The binder covered a two-part surface on a CpXC domain-containing protein from Chloroflexineae: a set of strands with their adjoining loops, and the face of a helix. The binder, a 73-residue miniprotein, laid a long loop and two helices across it.

Target sequence: MAISYQEQAELTCPSCGADFTAAIWLILDAQEQPAAVDDLRRGALNIVICPHCDSSGPAGAPLLFHDAQARRVIFAGAPGAAEHEVRDQARDLHAILVGAIPEDQRRPYLADVDIAQDVEGVAHMLRRMDRRRGAP

Starting binder: NNPNNNKGGWGMKFTPESQLYMAIMYAIQILIALVKEYASPKDIDKMIKFLEDMERFVRRMHQEYQEEKAKQQ

Predicted complex (target, then binder):
């Protein structure tokens, strides 16, 4: 059972008004999705392209990051969300994350969620973690 | 909204189906916590297994919905 969770999200292109769906990462596990985590580090996670007019941009999604080896959970709310919406997003995604981990593997770090200001804040934390491991 | 604000963000909307999935998954976690706190020792393992089986079933149904949505023409 996968820990990472991708939503087939409904979006409206701000340039041409077309409605479309795109696959958007809401939960990323570092061991399952190393390519998506690399995209996160580069600021390229959840970039969508309108199939009608080819304009592109970030989907504006919340993100819950999980790394069992580092024992880290990091959350960033959707850009522009009200405080109560951010809390609901964190609550809902956290329940999905915990439910994807077998009961006998759930460790106390799962309750200690670090809050980033936005997705770039998550990427910054990951780059700091990489430096501690000696990665370039 | 001010036209000079950055409109480049494409706010995603959770579908009603995804909202229901999220609500059910949260409710199951609440039930698991209540079972751990209040169930008698003889019943707790069976009740947790039932709730974990329900969680797995709901997750599979939602995954199938997402996979079908991804295939839409």
């Amino acid at each position: 059972m996968a820990i990472s969770y991708q939503e087939q999200a409904e979006l409206t292109c701000p340039s041409c008004g077309a409605d479309f769906t795109a696959a958007i990462w809401l939960i990323l596990d570092a061991q399952e999705q190393p390519a998506a985590v690399d995209d996160l580090r580069r600021g390229a996670l959840n970039i969508v392209i309108c199939p009608h007019c080819d304009s592109s941009g970030p989907a504006g999604a919340p993100l819950l990051f999980h790394d069992a080896q580092a024992r880290r959970v990091i959350f960033a709310g959707a850009p522009g969300a009200a405080e109560h919406e951010v809390r609901d997003q964190a609550r809902d995604l956290h329940a999905i994350l915990v439910g994807a981990i077998p009961e006998d593997q759930r460790r106390p770090y799962l309750a200690d969620v670090d809050i980033a200001q936005d997705v770039e804040g998550v990427a910054h934390m990951l780059r700091r973690m990489d430096r501690r491991r000696g990665a370039p | 909204n001010n036209p000079n604000n950055n409109k480049g963000g494409w706010g995603m909307k959770f579908t009603p189906e995804s909202q229901l999935y999220m609500a059910i998954m949260y409710a199951i976690q609440i039930l698991i916590a209540l079972v751990k706190e209040y169930a008698s020792p003889k019943d707790i393992d069976k009740m947790i297994k039932f709730l974990e089986d329900m969680e797995r079933f709901v997750r599979r149904m939602h995954q199938e919905y997402q996979e079908e949505k991804a295939k839409q023409q």

All structures and outcomes here were computed, so each change in binding is a prediction rather than a measurement. Every trial modified the incumbent, the best design so far, and was compared with it. Swapped residues always belong to the binder, and the partners they touch belong to the target.

Trial 1, p.Glu55Phe/p.Arg59Val, altered the second helix. Glu55 had rested on Gly99, while Arg59 had touched Met1 and Ala100 and hydrogen-bonded to the backbone of Ile96 and Gly99. The design was predicted to bind far more weakly. Phe55 still met Gly99, but Val59 kept only Met1. Valine cannot replace arginine's reach or hydrogen bonds, a likely cost, although the phenylalanine may also have contributed.

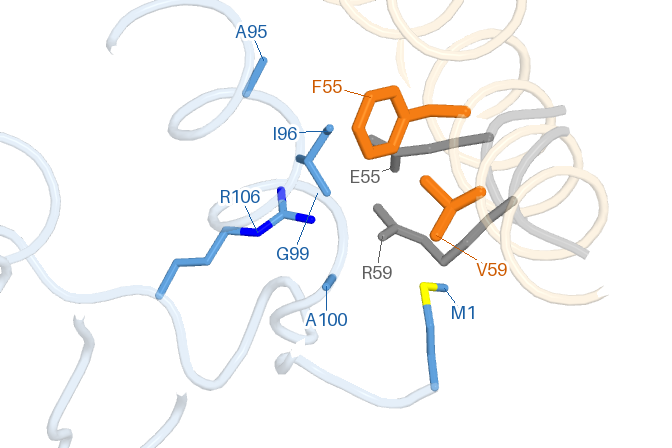
The p.Glu55Phe/p.Arg59Val swaps near target Met1, Ile96, Gly99 and Ala100, with old side chains gray, new ones orange and target residues blue. Here and below, any dashes link polar atoms that lie close in one sampled model; the description keeps to bonds found in a majority of the models.

Trial 2 made p.Gln29Leu/p.Gln66Glu. Gln29 had touched Ala95; Gln66 had lain against Gln8 and hydrogen-bonded to its backbone and to Glu7. This was a poorer predicted binder. Leu29 kept Ala95, while Glu66 traded the bond to Glu7 for a close approach between negative charges, a plausible source of the penalty.

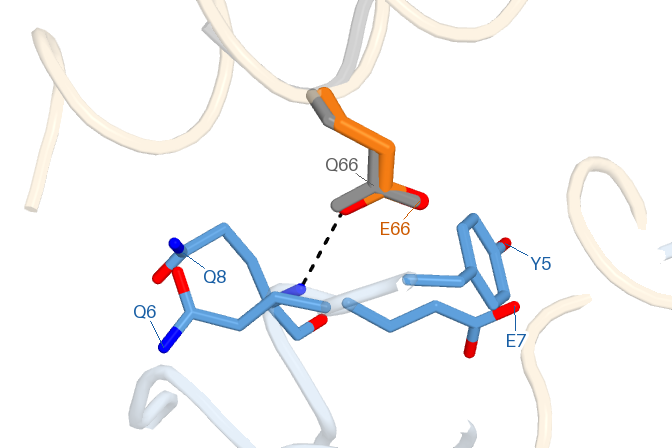
The p.Gln66Glu swap beside target Glu7 and Gln8.

Trial 3, p.Ser18Asn, replaced a first-helix serine that hydrogen-bonded to Glu7. The predicted effect was negative. Asn18 kept that bond and pressed against Glu7, but binder Gln66 lost its own bond to the glutamate. The amide may have fitted this shared site less well than a hydroxyl.

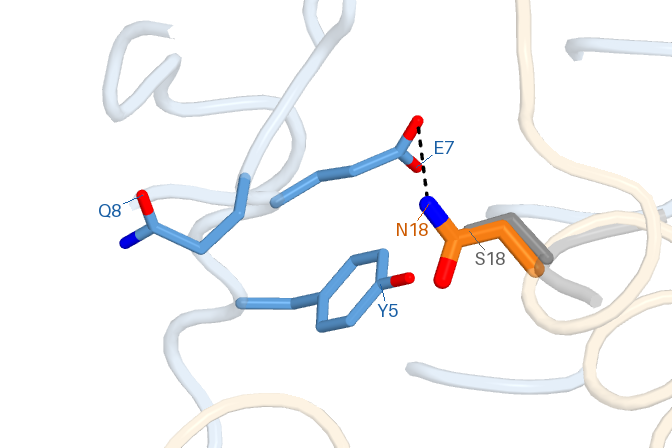
The p.Ser18Asn swap with target Tyr5, Glu7 and Gln8.

In trial 4, p.Ser18Lys/p.Tyr26Glu changed the same serine along with a tyrosine lying on Arg91 and Ala95. The pair was predicted to be strongly deleterious. No reliable bound arrangement emerged, so there were no new contacts to interpret, and neither swap could be singled out.

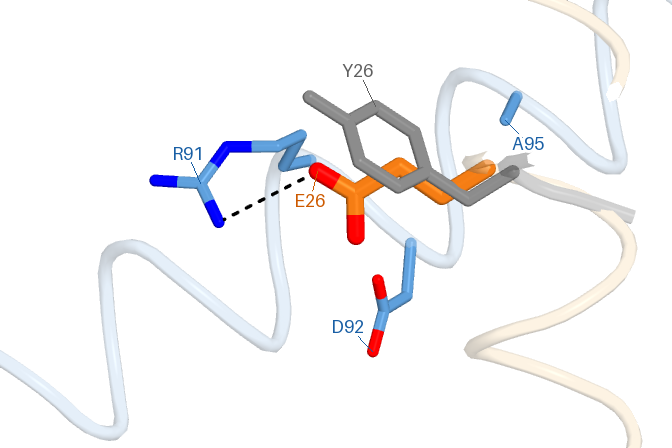
The p.Tyr26Glu swap with target Arg91, Asp92 and Ala95.

Trial 5 tested p.His62Asn, where the histidine had both leaned on Tyr5 and hydrogen-bonded to it. The variant was predicted to bind more tightly and became the incumbent. Asn62 kept just the hydrogen bond. Binder Gln66 exchanged its bond to Glu7 for packing, and binder Gln73 reached Thr21. Perhaps the smaller side chain let the helix settle better against the strands.

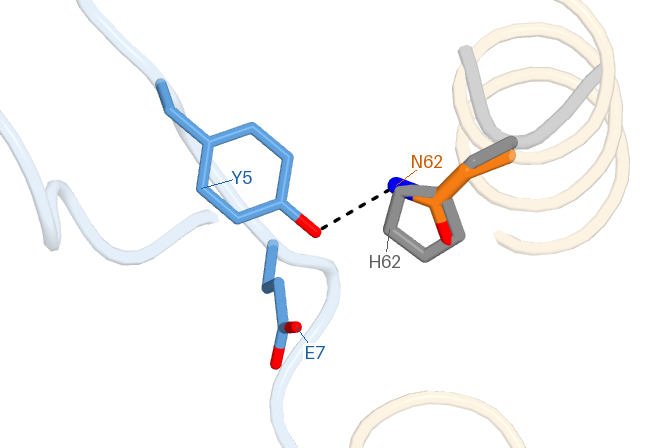
The p.His62Asn swap beside target Tyr5 and Glu7.

Trial 6 combined p.Tyr26Gln/p.Glu52Phe. Tyr26 had covered Arg91 and Ala95, and Glu52 had sat near the like-charged Glu103. Predicted binding was about the same, and the incumbent stayed. Gln26 hydrogen-bonded to Arg91 and Phe52 lay against Glu103, but binder Lys36 lost its salt bridge to Glu103. Gains and losses may have cancelled.

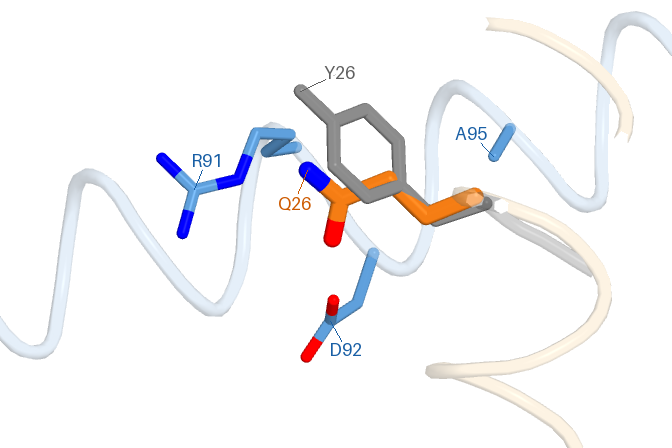
The p.Tyr26Gln swap near target Arg91 and Ala95.

Trial 7, p.Asn4Ile, changed a loop residue with no lasting target contact. It was predicted to be neutral and was set aside. The isoleucine found no partner either, which probably explained the indifference.

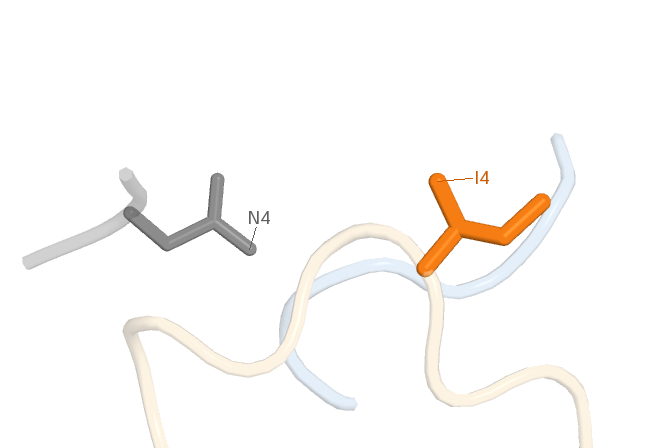
The p.Asn4Ile swap, with the old binder overlaid on the new pose and no target residue near enough to draw.

Trial 8 introduced p.Asn2Phe/p.Met22Phe. Asn2 had lacked a steady partner, and Met22 had touched Asp92. The result was a better predicted binder, and both swaps were carried forward. Phe2 lay against Pro62, Gln89, Asp92 and Leu93, while Phe22 spanned Asp92 and Ile96. Burying more surface under the rings probably helped, though their shares could not be separated.

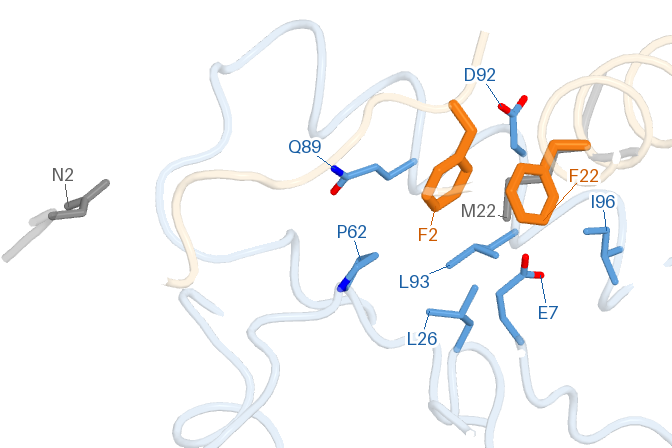
The p.Asn2Phe/p.Met22Phe swaps among target Pro62, Gln89, Asp92, Leu93 and Ile96.

Trial 9, p.Tyr21Phe, removed the hydroxyl from a ring resting on Tyr5 and Ile96. Predicted binding hardly changed, so the incumbent remained. Phe21 kept both partners, suggesting that the ring did the work.

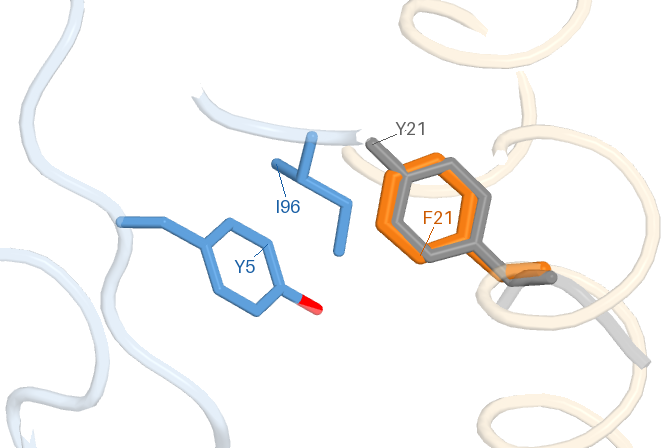
The p.Tyr21Phe swap with target Tyr5 and Ile96.

Trial 10 made p.Trp10Glu/p.Glu55Gln. Trp10, in the loop, had nestled among Cys13, Pro14, Phe20, Val48, Ser56 and Gly57, with a backbone hydrogen bond to Thr12; Glu55 had touched Gly99. The design was predicted to bind more weakly. The binder shifted, Glu10 only grazing Pro79 and Gln55 only brushing Gly99, while binder Phe2 moved over to Cys13 and Pro14. That largely nonpolar patch seemed to suit a ring better than a carboxylate, though the swaps were not tested apart.

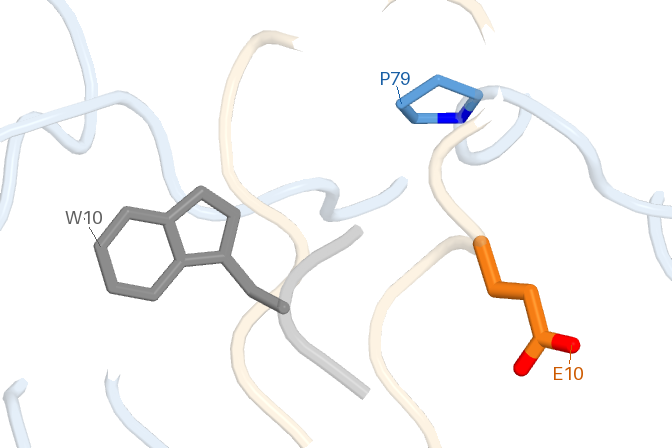
The p.Trp10Glu swap near target Pro79, with the old binder overlaid on the new pose.

Trial 11 paired p.Tyr21Phe/p.Gln29Glu, at residues that had touched Tyr5 and Ile96, and Ala95, respectively. The predicted effect was positive, and this became the incumbent. Phe21 kept its partners, while Glu29 added contact with Val98 and a salt bridge to Arg106. Since p.Tyr21Phe alone had been neutral, the glutamate and its charge pairing were the likely cause. Binder Phe2 left Pro62, Gln89 and Asp92, so those contacts appeared dispensable.

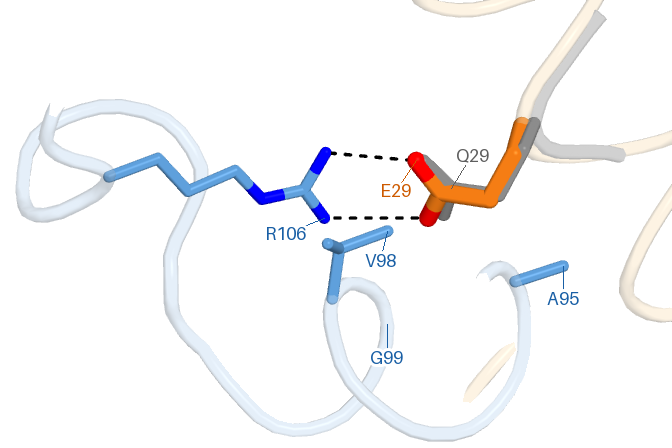
The p.Gln29Glu swap with target Ala95, Val98 and Arg106.

Trial 12 repeated p.Asn4Ile on this incumbent, where Asn4 still had no steady partner. The swap was again predicted to be neutral and was not kept. Ile4 likewise made no lasting contact.

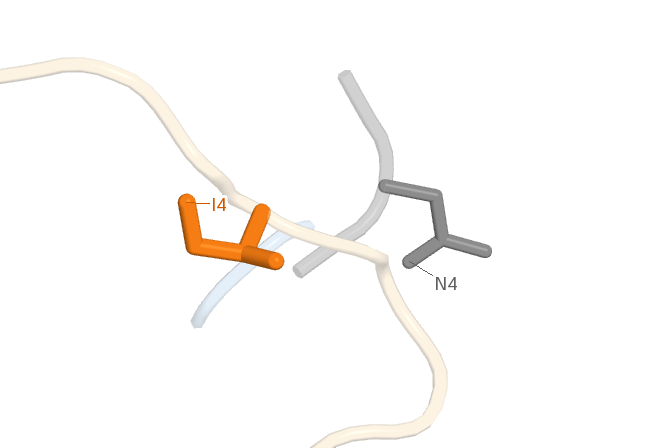
The p.Asn4Ile swap, old binder superimposed on the new pose, with no target residue within drawing range.

Trial 13, p.Ser18Thr, returned to the serine bonded to Glu7. The predicted effect was negligible, leaving the incumbent in place. Thr18 preserved the bond and also packed against Glu7. Given the asparagine result, the site seemed to prefer a short hydroxyl side chain, with room for an added methyl.

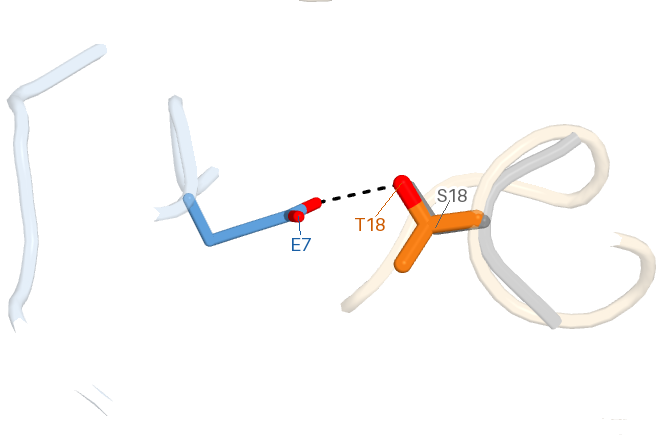
The p.Ser18Thr swap beside target Glu7.

Trial 14 joined p.Asn4Ile/p.Val58Ala, neither position having a steady target contact. This made a poorer predicted binder. The new residues had no such contacts either, so the interface offered no explanation. With p.Asn4Ile neutral alone, suspicion fell on p.Val58Ala, which may have loosened the binder's own packing.

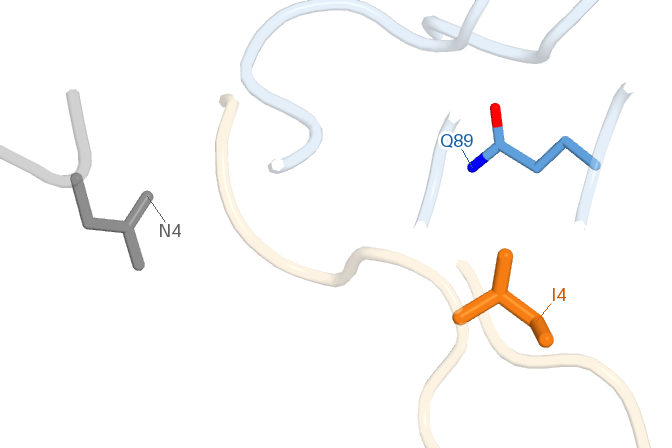
The p.Asn4Ile swap near target Gln89, with the old binder overlaid on the new pose.

Trial 15 tested p.Lys36Ser/p.Gln66Met. Lys36 had formed a salt bridge with Glu103, and Gln66 had hydrogen-bonded to Glu7 and the Gln8 backbone. Together the swaps were predicted to be deleterious. Ser36 still hydrogen-bonded to Glu103 but had no charge, while Met66 touched Glu7 and Gln8 without bonding. Either loss of polar pairing could have been responsible.

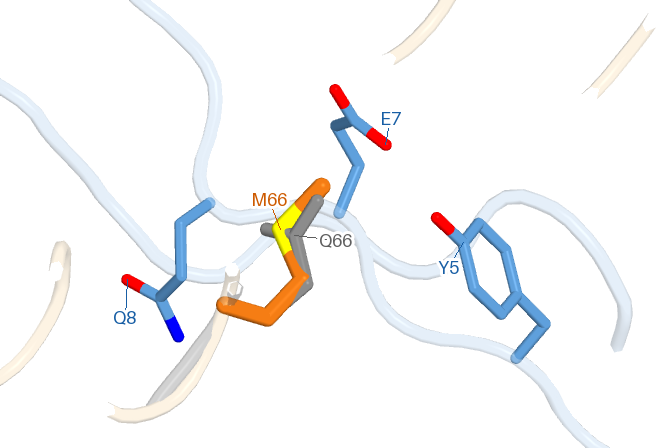
The p.Gln66Met swap beside target Glu7 and Gln8.

In trial 16, p.Phe22Leu/p.Arg56Gly replaced a ring lying on Asp92 and Ile96 and an arginine touching Met1. The design was predicted to bind much more weakly. Leu22 kept both partners, but Gly56 had none, and binder Glu29 lost Val98 and its salt bridge to Arg106. Glycine may have destabilized the helix, or leucine filled the space less well; the trial could not distinguish these.

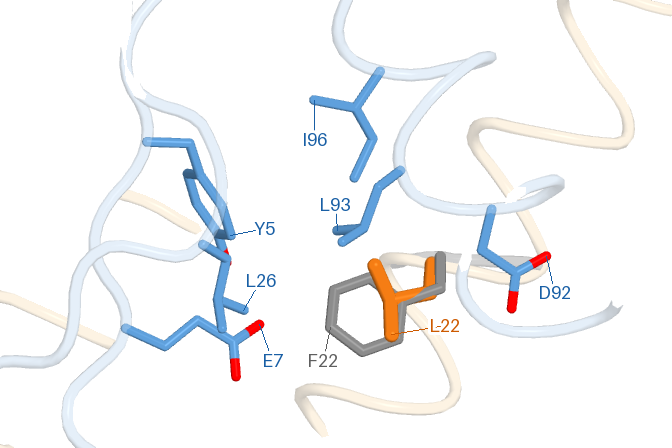
The p.Phe22Leu swap near target Asp92, Leu93 and Ile96.

Trial 17 made p.Glu52Lys/p.Gln73Trp. Glu52 had hydrogen-bonded to the Glu103 backbone, and Gln73 had touched and hydrogen-bonded to Thr21. The predicted effect was negative. Trp73 kept Thr21 and added Phe20. Lys52 formed a salt bridge with Glu103, but both it and binder Lys36 now lay near Arg106. Crowded positive charge may have outweighed the gains, although the tryptophan could also have been costly.

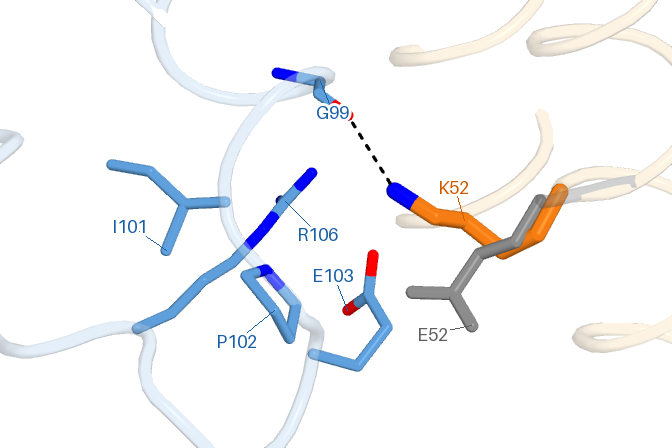
The p.Glu52Lys swap near target Gly99, Glu103 and Arg106.

The best design overall came from trial 11. It carried p.Asn2Phe/p.Tyr21Phe/p.Met22Phe/p.Gln29Glu/p.His62Asn, had a confidently modelled interface, and was predicted to bind far more tightly than the start.

Its sequence: NFPNNNKGGWGMKFTPESQLFFAIMYAIEILIALVKEYASPKDIDKMIKFLEDMERFVRRMNQEYQEEKAKQQ

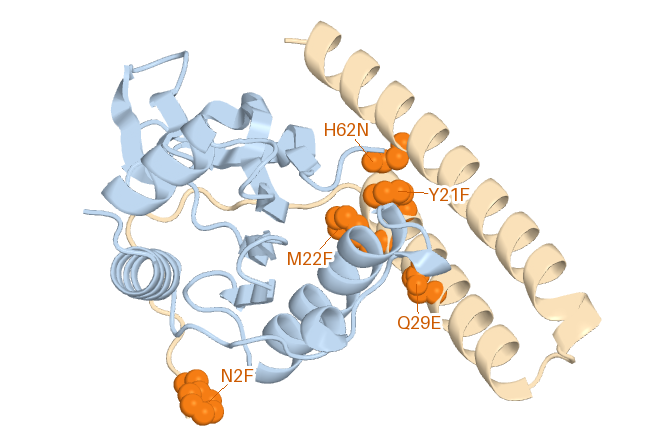
The whole final complex, with the target pale blue, the binder pale orange and side chains that differ from the start as orange spheres.

For this target, the predictions favored a large ring at binder position 10, over target Cys13, Pro14, Phe20 and Val48, and aromatic residues at 21 and 22, around target Ile96. Along the target's first strand they favored serine or threonine at 18 and glutamine at 66, both facing Glu7, with asparagine at 62 bonding to Tyr5. At the target's helix they favored glutamate at 29 for Arg106, lysine at 36 for Glu103, and arginine at 59 to reach the backbone. Position 4 accepted either residue tried. The things to avoid, mostly inferred from paired swaps, were an acid at 10 or 66, asparagine or lysine at 18, extra positive charge near target Arg106, and trimming the second helix's side chains at 56, 58 or 59.